Researcher: A helical proline lies amid the binding site on this target, an ArsR/SmtB family metalloregulator transcription factor from Micrococcales. The design is an 89-residue minibinder.

The target sequence is: MREDLEPAAELFKVLSSASRLRLLRELERERSTVGSLAERTGLSQPLVSQHLRTLRSAGLVAVERIGREAHYSVADTHVTRIVDDAVRHALEG

The starting binder is: SAFKEYLEKLLSIAEDLYEKLKANGYKGISEDEVDSRFETAYKSSKGYKDKDLVEAVFEEVLAVLPNSDDMKESLEKVIKLLKEKLKEQ

How do they meet?

Modeller: The structures and binding changes all come from computer predictions, not laboratory measurements. Binder Y42, E55, F58 and L62 gather around that proline, target P46. Along the binder's second helix, E31 forms a salt bridge with target R20, D32 hydrogen-bonds to target S17, A18 and S19, and E39 and K43 meet the target loop from G42 to S44. Binder D69 pairs with target K13. Each step is compared with the working design, the best so far.

Researcher: Binder L62, in the third helix, rests against target P46, L47 and Q50. Would L62→A make the binder better?

Modeller: Probably not; it looks far worse in the prediction. Alanine reaches only P46, and binder E55 loses its contact with that proline. The leucine's bulk likely fills space that a methyl group leaves empty.

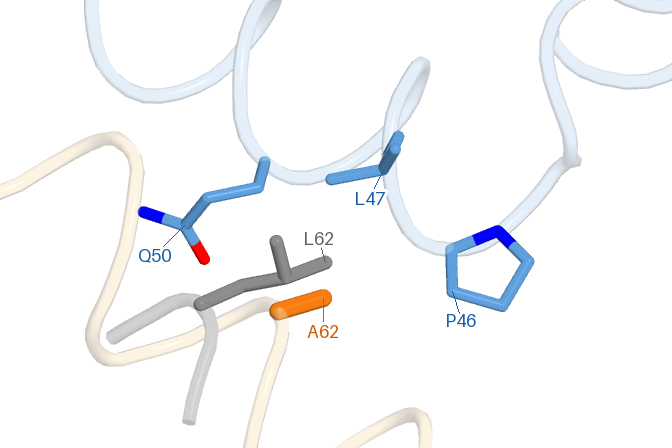
Binder L62→A beside target P46, L47 and Q50, with the old side chain gray, the new one orange and target residues blue. These views use one predicted model apiece and draw its polar contacts as dashes; the description keeps to bonds found in a majority of the models.

Researcher: Binder Y42, in the second helix, lies against target S44 and P46. Which direction does binding move with Y42→I?

Modeller: Sharply downward, as modelled. Isoleucine only grazes target S44 and misses P46. A short, branched side chain probably cannot replace the ring's reach and flat face.

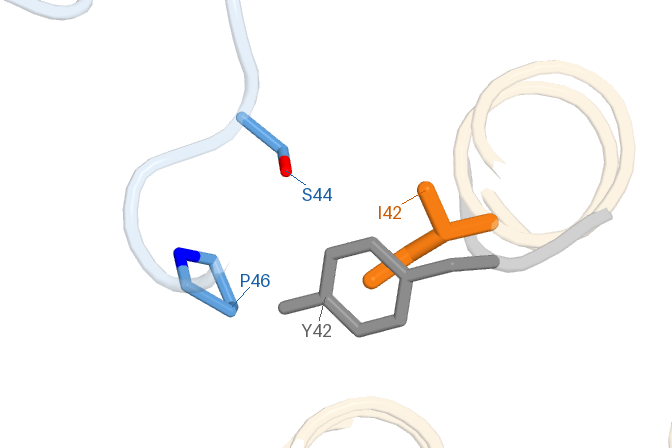
Binder Y42→I beside target S44 and P46.

Researcher: Binder E39 touches target L43, S44 and L47, hydrogen-bonding to that serine's backbone and side chain. How does the E39→D variant bind compared with the working design?

Modeller: It is predicted to bind more tightly, and becomes the working design. Aspartate gives up L43 but keeps the serine bonds and the L47 contact. The shorter side chain may hold its carboxylate in place with less flexibility to lose on binding.

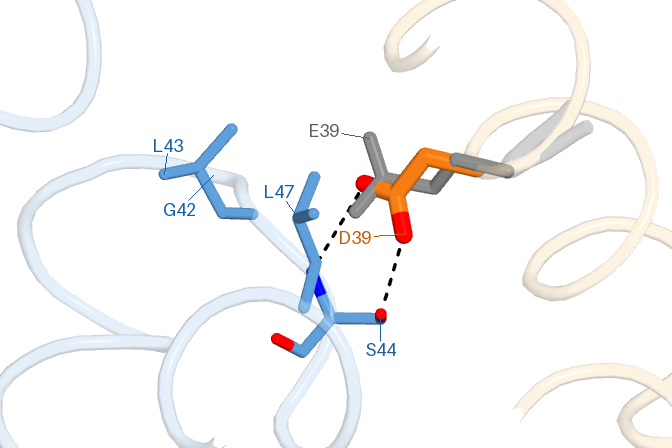
Binder E39→D beside target G42, L43, S44 and L47.

Researcher: Binder S36, in the second helix, has no lasting contact with the target. Would S36→L improve the binder?

Modeller: Probably not; predicted binding looks unchanged, so serine stays. Leucine brushes target S19, L43 and L47, presumably too lightly to bury much nonpolar surface.

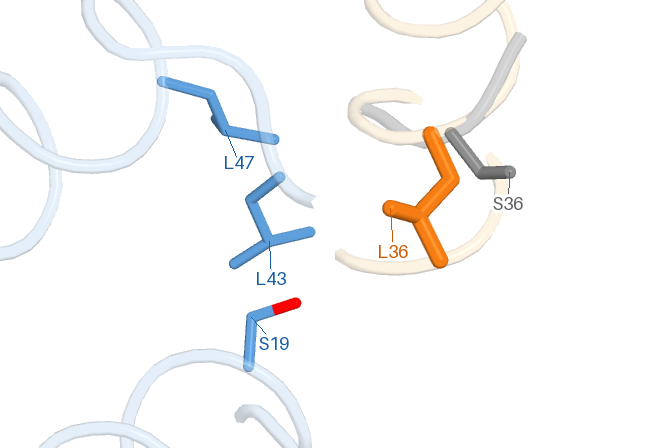
Binder S36→L beside target S19, L43 and L47.

Researcher: Which way does binding move with L62→F, replacing the binder leucine that meets target P46, L47 and Q50?

Modeller: Steeply downward in the prediction. Phenylalanine meets the same residues, but binder F58 loses its hold on target P46. The larger ring may crowd its neighbour. Taken with the alanine result, this suggests a space fitted to leucine's size and shape.

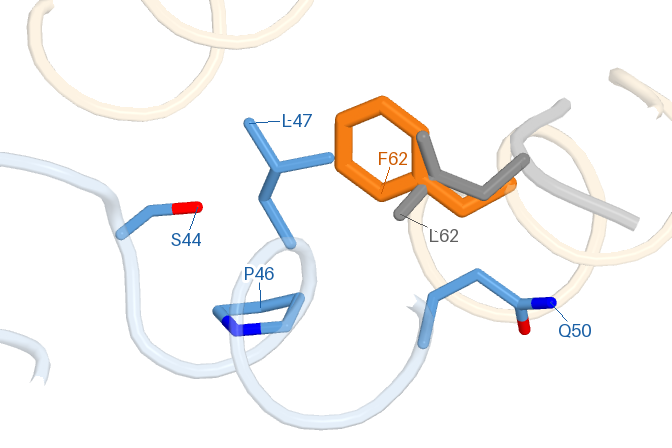
Binder L62→F beside target S44, P46, L47 and Q50.

Researcher: The binder's own S44, in its second helix, makes no consistent target contact. How does the S44→A variant compare?

Modeller: It is expected to bind about as the working design does, and is not kept. Alanine makes no consistent contact either, so the hydroxyl probably matters little to the interface.

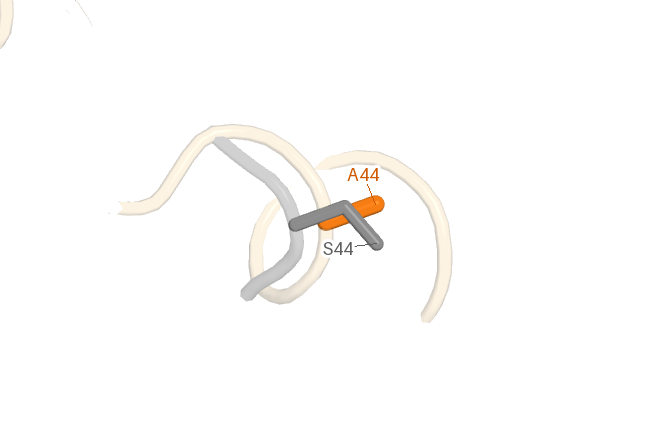
Binder S44→A, with no target residue near enough to draw.

Researcher: Binder D35, also in the second helix, leans on target L47. Would D35→F make a better binder?

Modeller: Probably not; computed binding is much the same, and aspartate remains. The ring touches target H51 as well as L47, but the added contact brings no evident benefit.

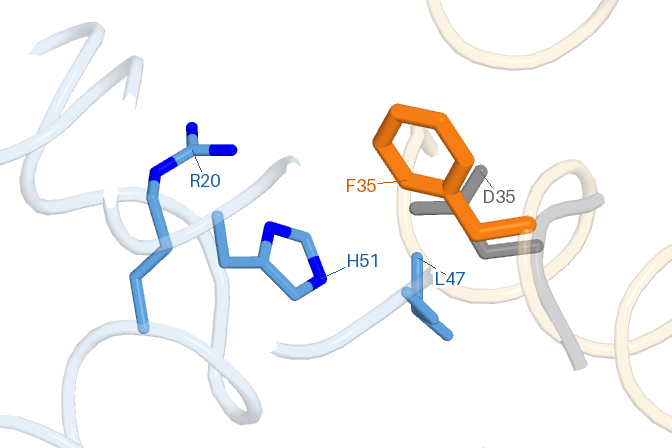
Binder D35→F beside target R20, L47 and H51.

Researcher: Binder D39 hydrogen-bonds to target S44 and touches target L47. Where does binding go with D39→V?

Modeller: Far downward, by prediction. The binder cannot be placed reliably on the target, so there are no new contacts to interpret. Valine's side chain cannot hydrogen-bond, which plausibly removes an anchor.

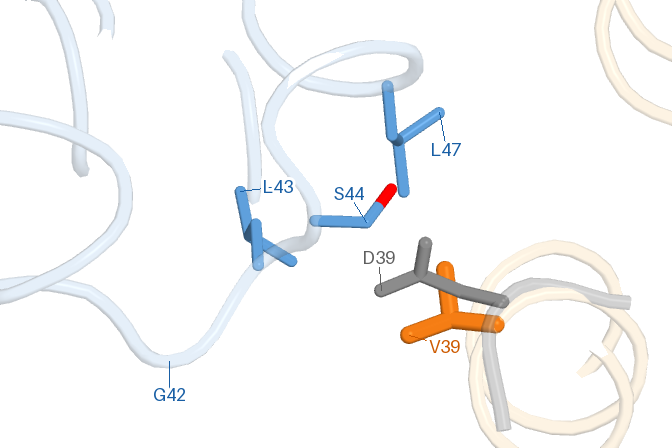
Binder D39→V beside target G42, L43, S44 and L47.

Researcher: Binder F58, in the third helix, sits against target P46. Describe how the F58→A variant binds.

Modeller: Much more weakly than the working design, as modelled. Alanine still touches P46, though binder E55 no longer does. The aromatic ring likely covers the proline more fully and may support nearby binder side chains.

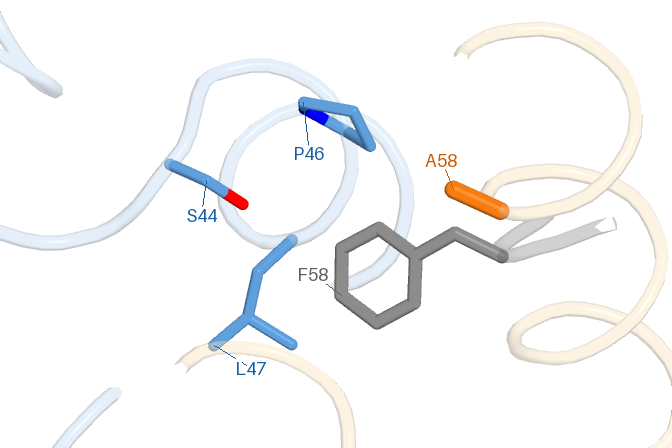
Binder F58→A beside target S44, P46 and L47.

Researcher: Binder D32 nestles against target S17 and A18, hydrogen-bonding to the serine and to the alanine's backbone. Would D32→M help?

Modeller: Probably not; the prediction looks worse. Methionine touches A18 without those bonds. Elsewhere, binder D35 gains hydrogen bonds to target S19 and H51, and binder N67 meets target T54, but these apparently cannot make up for the lost carboxylate.

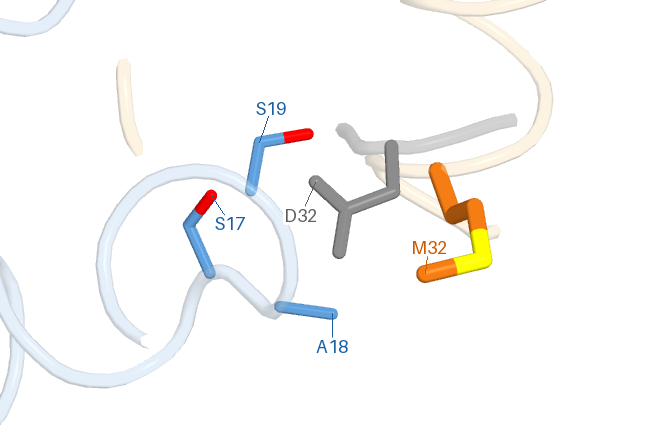
Binder D32→M beside target S17, A18 and S19.

Researcher: Binder P66, in the third helix, has no persistent contact with the target. Which direction does binding take with P66→A?

Modeller: Upward in the prediction, so this mutation joins E39→D in the working design. Alanine settles against target Q50. That contact may explain the gain, and replacing proline may also let the helix end more regularly; this step cannot separate those effects.

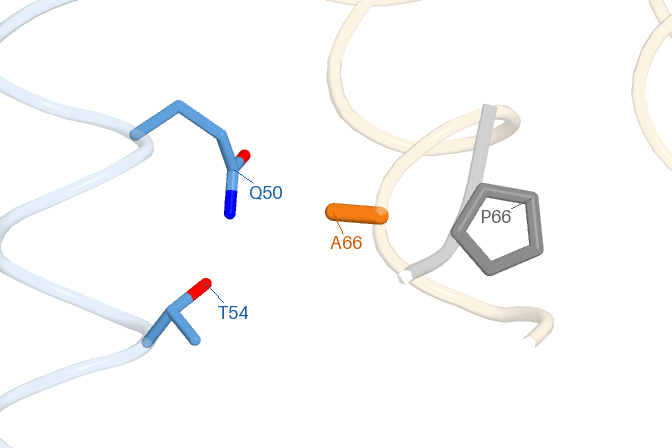
Binder P66→A beside target Q50 and T54.

Researcher: D39→G replaces the binder aspartate that bonds to target S44 and touches target L47. How does this variant bind?

Modeller: Far more weakly than the working design, as computed. Glycine holds no stable target contact. Binder K43 now touches target S44, while binder D69 comes near the like-charged target E10. As with valine, losing the carboxylate's hydrogen bonds is the likely cause.

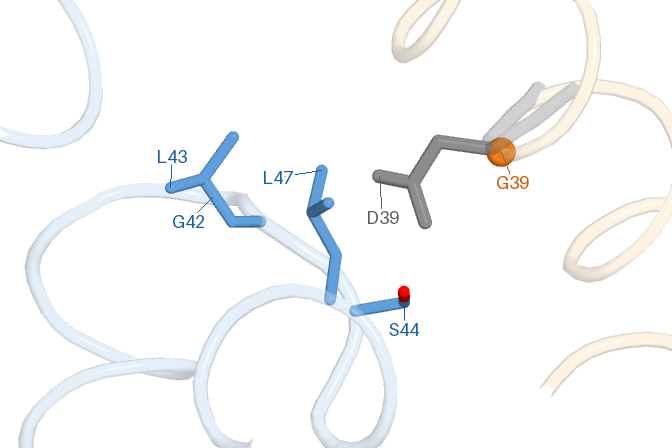
Binder D39→G beside target G42, L43, S44 and L47.

Researcher: Binder A63, in the third helix, lightly brushes target Q50. Would A63→G be an improvement?

Modeller: Probably not; modelled binding looks unchanged, and alanine stays. Glycine skims Q50 too, suggesting that the methyl group adds little there.

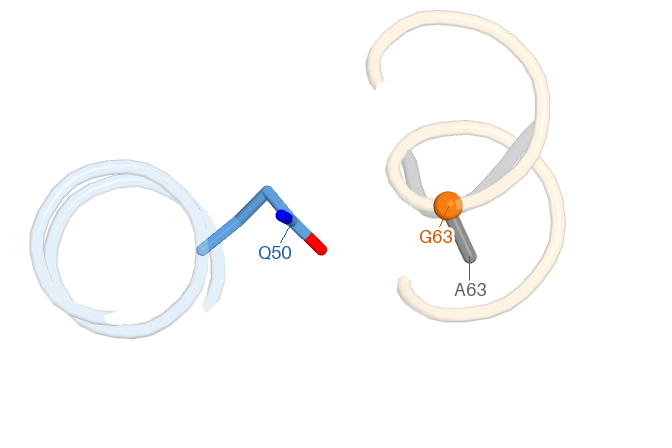
Binder A63→G beside target Q50.

Researcher: In the current working design, binder Y42 still lies against target S44 and P46. Which way does Y42→I move binding here?

Modeller: A long way downward, by prediction. Isoleucine again makes only glancing contact with target S44, and binder D32 loses its bond to target S19. Binder D35 bonds to target H51 and binder K43 reaches target L43, yet neither seems to replace a ring against the proline.

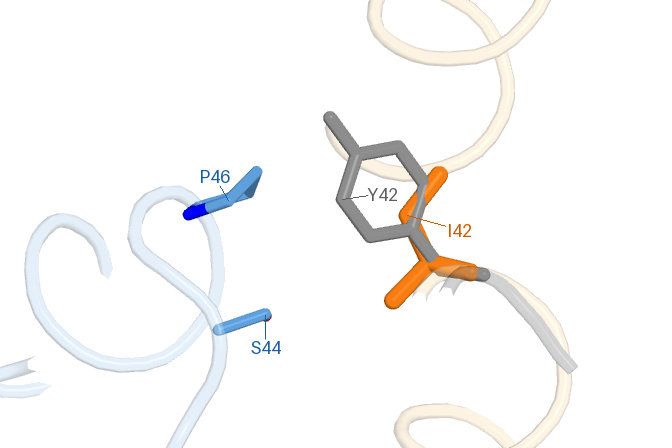
Binder Y42→I beside target S44 and P46.

Researcher: Binder E55, in the third helix, touches target P46. How does the E55→K variant compare with the working design?

Modeller: It is predicted to bind about equally well, and is not carried forward. Lysine also touches P46. Since reversing the charge changes little, the contact probably uses the hydrocarbon stretch that both side chains offer.

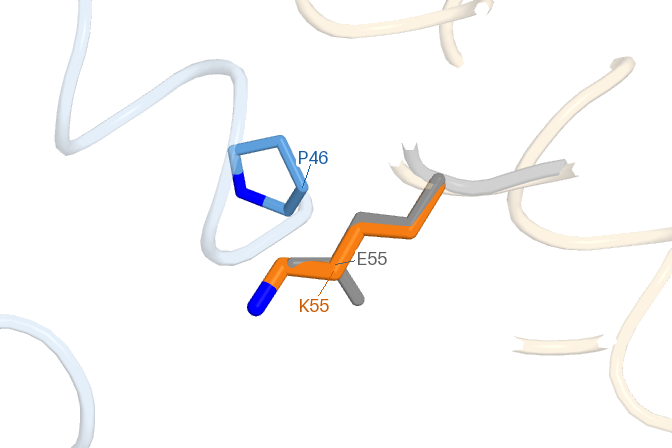
Binder E55→K beside target P46.

Researcher: Binder D32 fits against target S17 and A18, hydrogen-bonding to target S17, S19 and the A18 backbone. Would D32→S make the binder better?

Modeller: Probably not; computed binding is weaker. Serine bonds to S17 and the backbones of A18 and S19, and binder D35 bonds to target H51, but the close packing and the bond to the S19 side chain disappear. Together with methionine, this suggests that aspartate's shape and charge matter, beyond hydrogen bonding alone.

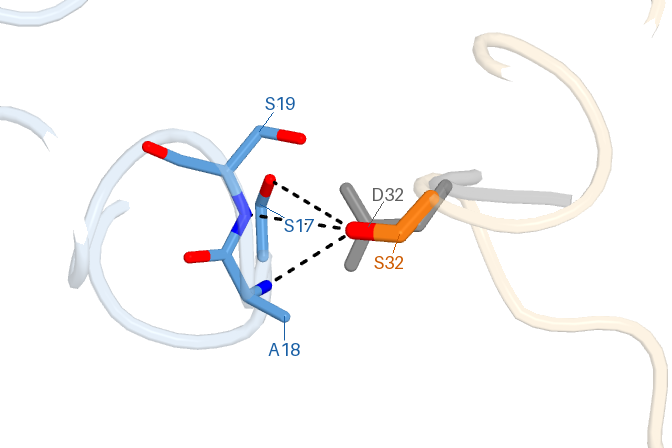
Binder D32→S beside target S17, A18 and S19.

Researcher: Which design comes out best overall?

Modeller: The one carrying E39→D/P66→A. It is predicted to bind better than the starting design, and its interface is modelled with confidence.

Its sequence is: SAFKEYLEKLLSIAEDLYEKLKANGYKGISEDEVDSRFDTAYKSSKGYKDKDLVEAVFEEVLAVLANSDDMKESLEKVIKLLKEKLKEQ

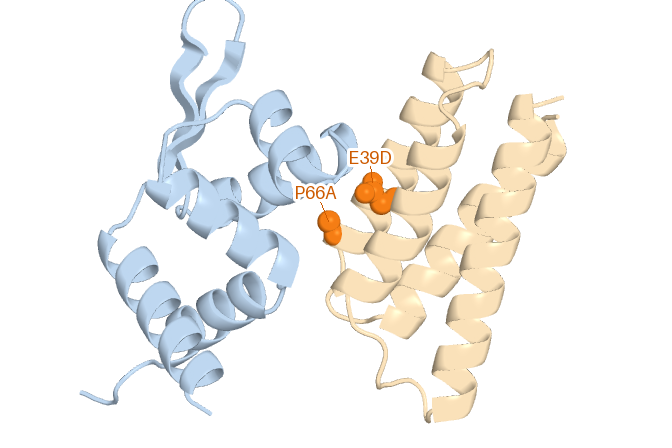
The whole final complex, with the target pale blue, the binder pale orange and the E39→D/P66→A side chains as orange spheres.

Researcher: What does this target want from a binder?

Modeller: The predictions favor carboxylate anchors beside a closely fitted nonpolar patch. Binder D32 suits target S17 to S19, and binder D39 suits target S44, where it does better than glutamate. Both sit near places where a target loop runs into a helix, and such places generally welcome a negative charge.

Around target P46, they favor aromatic rings at binder positions 42 and 58 and leucine at 62, with alanine preferred over proline at 66, next to target Q50. The salt bridges from binder E31 to target R20 and binder D69 to target K13 persist, though no step tests them.

The predictions argue against removing either anchoring carboxylate, trading those rings for smaller aliphatic side chains, or shrinking or enlarging L62. Binder positions 35, 36, 44, 55 and 63 tolerate the mutations tried without gaining from them, so an extra contact alone is no assurance of tighter predicted binding.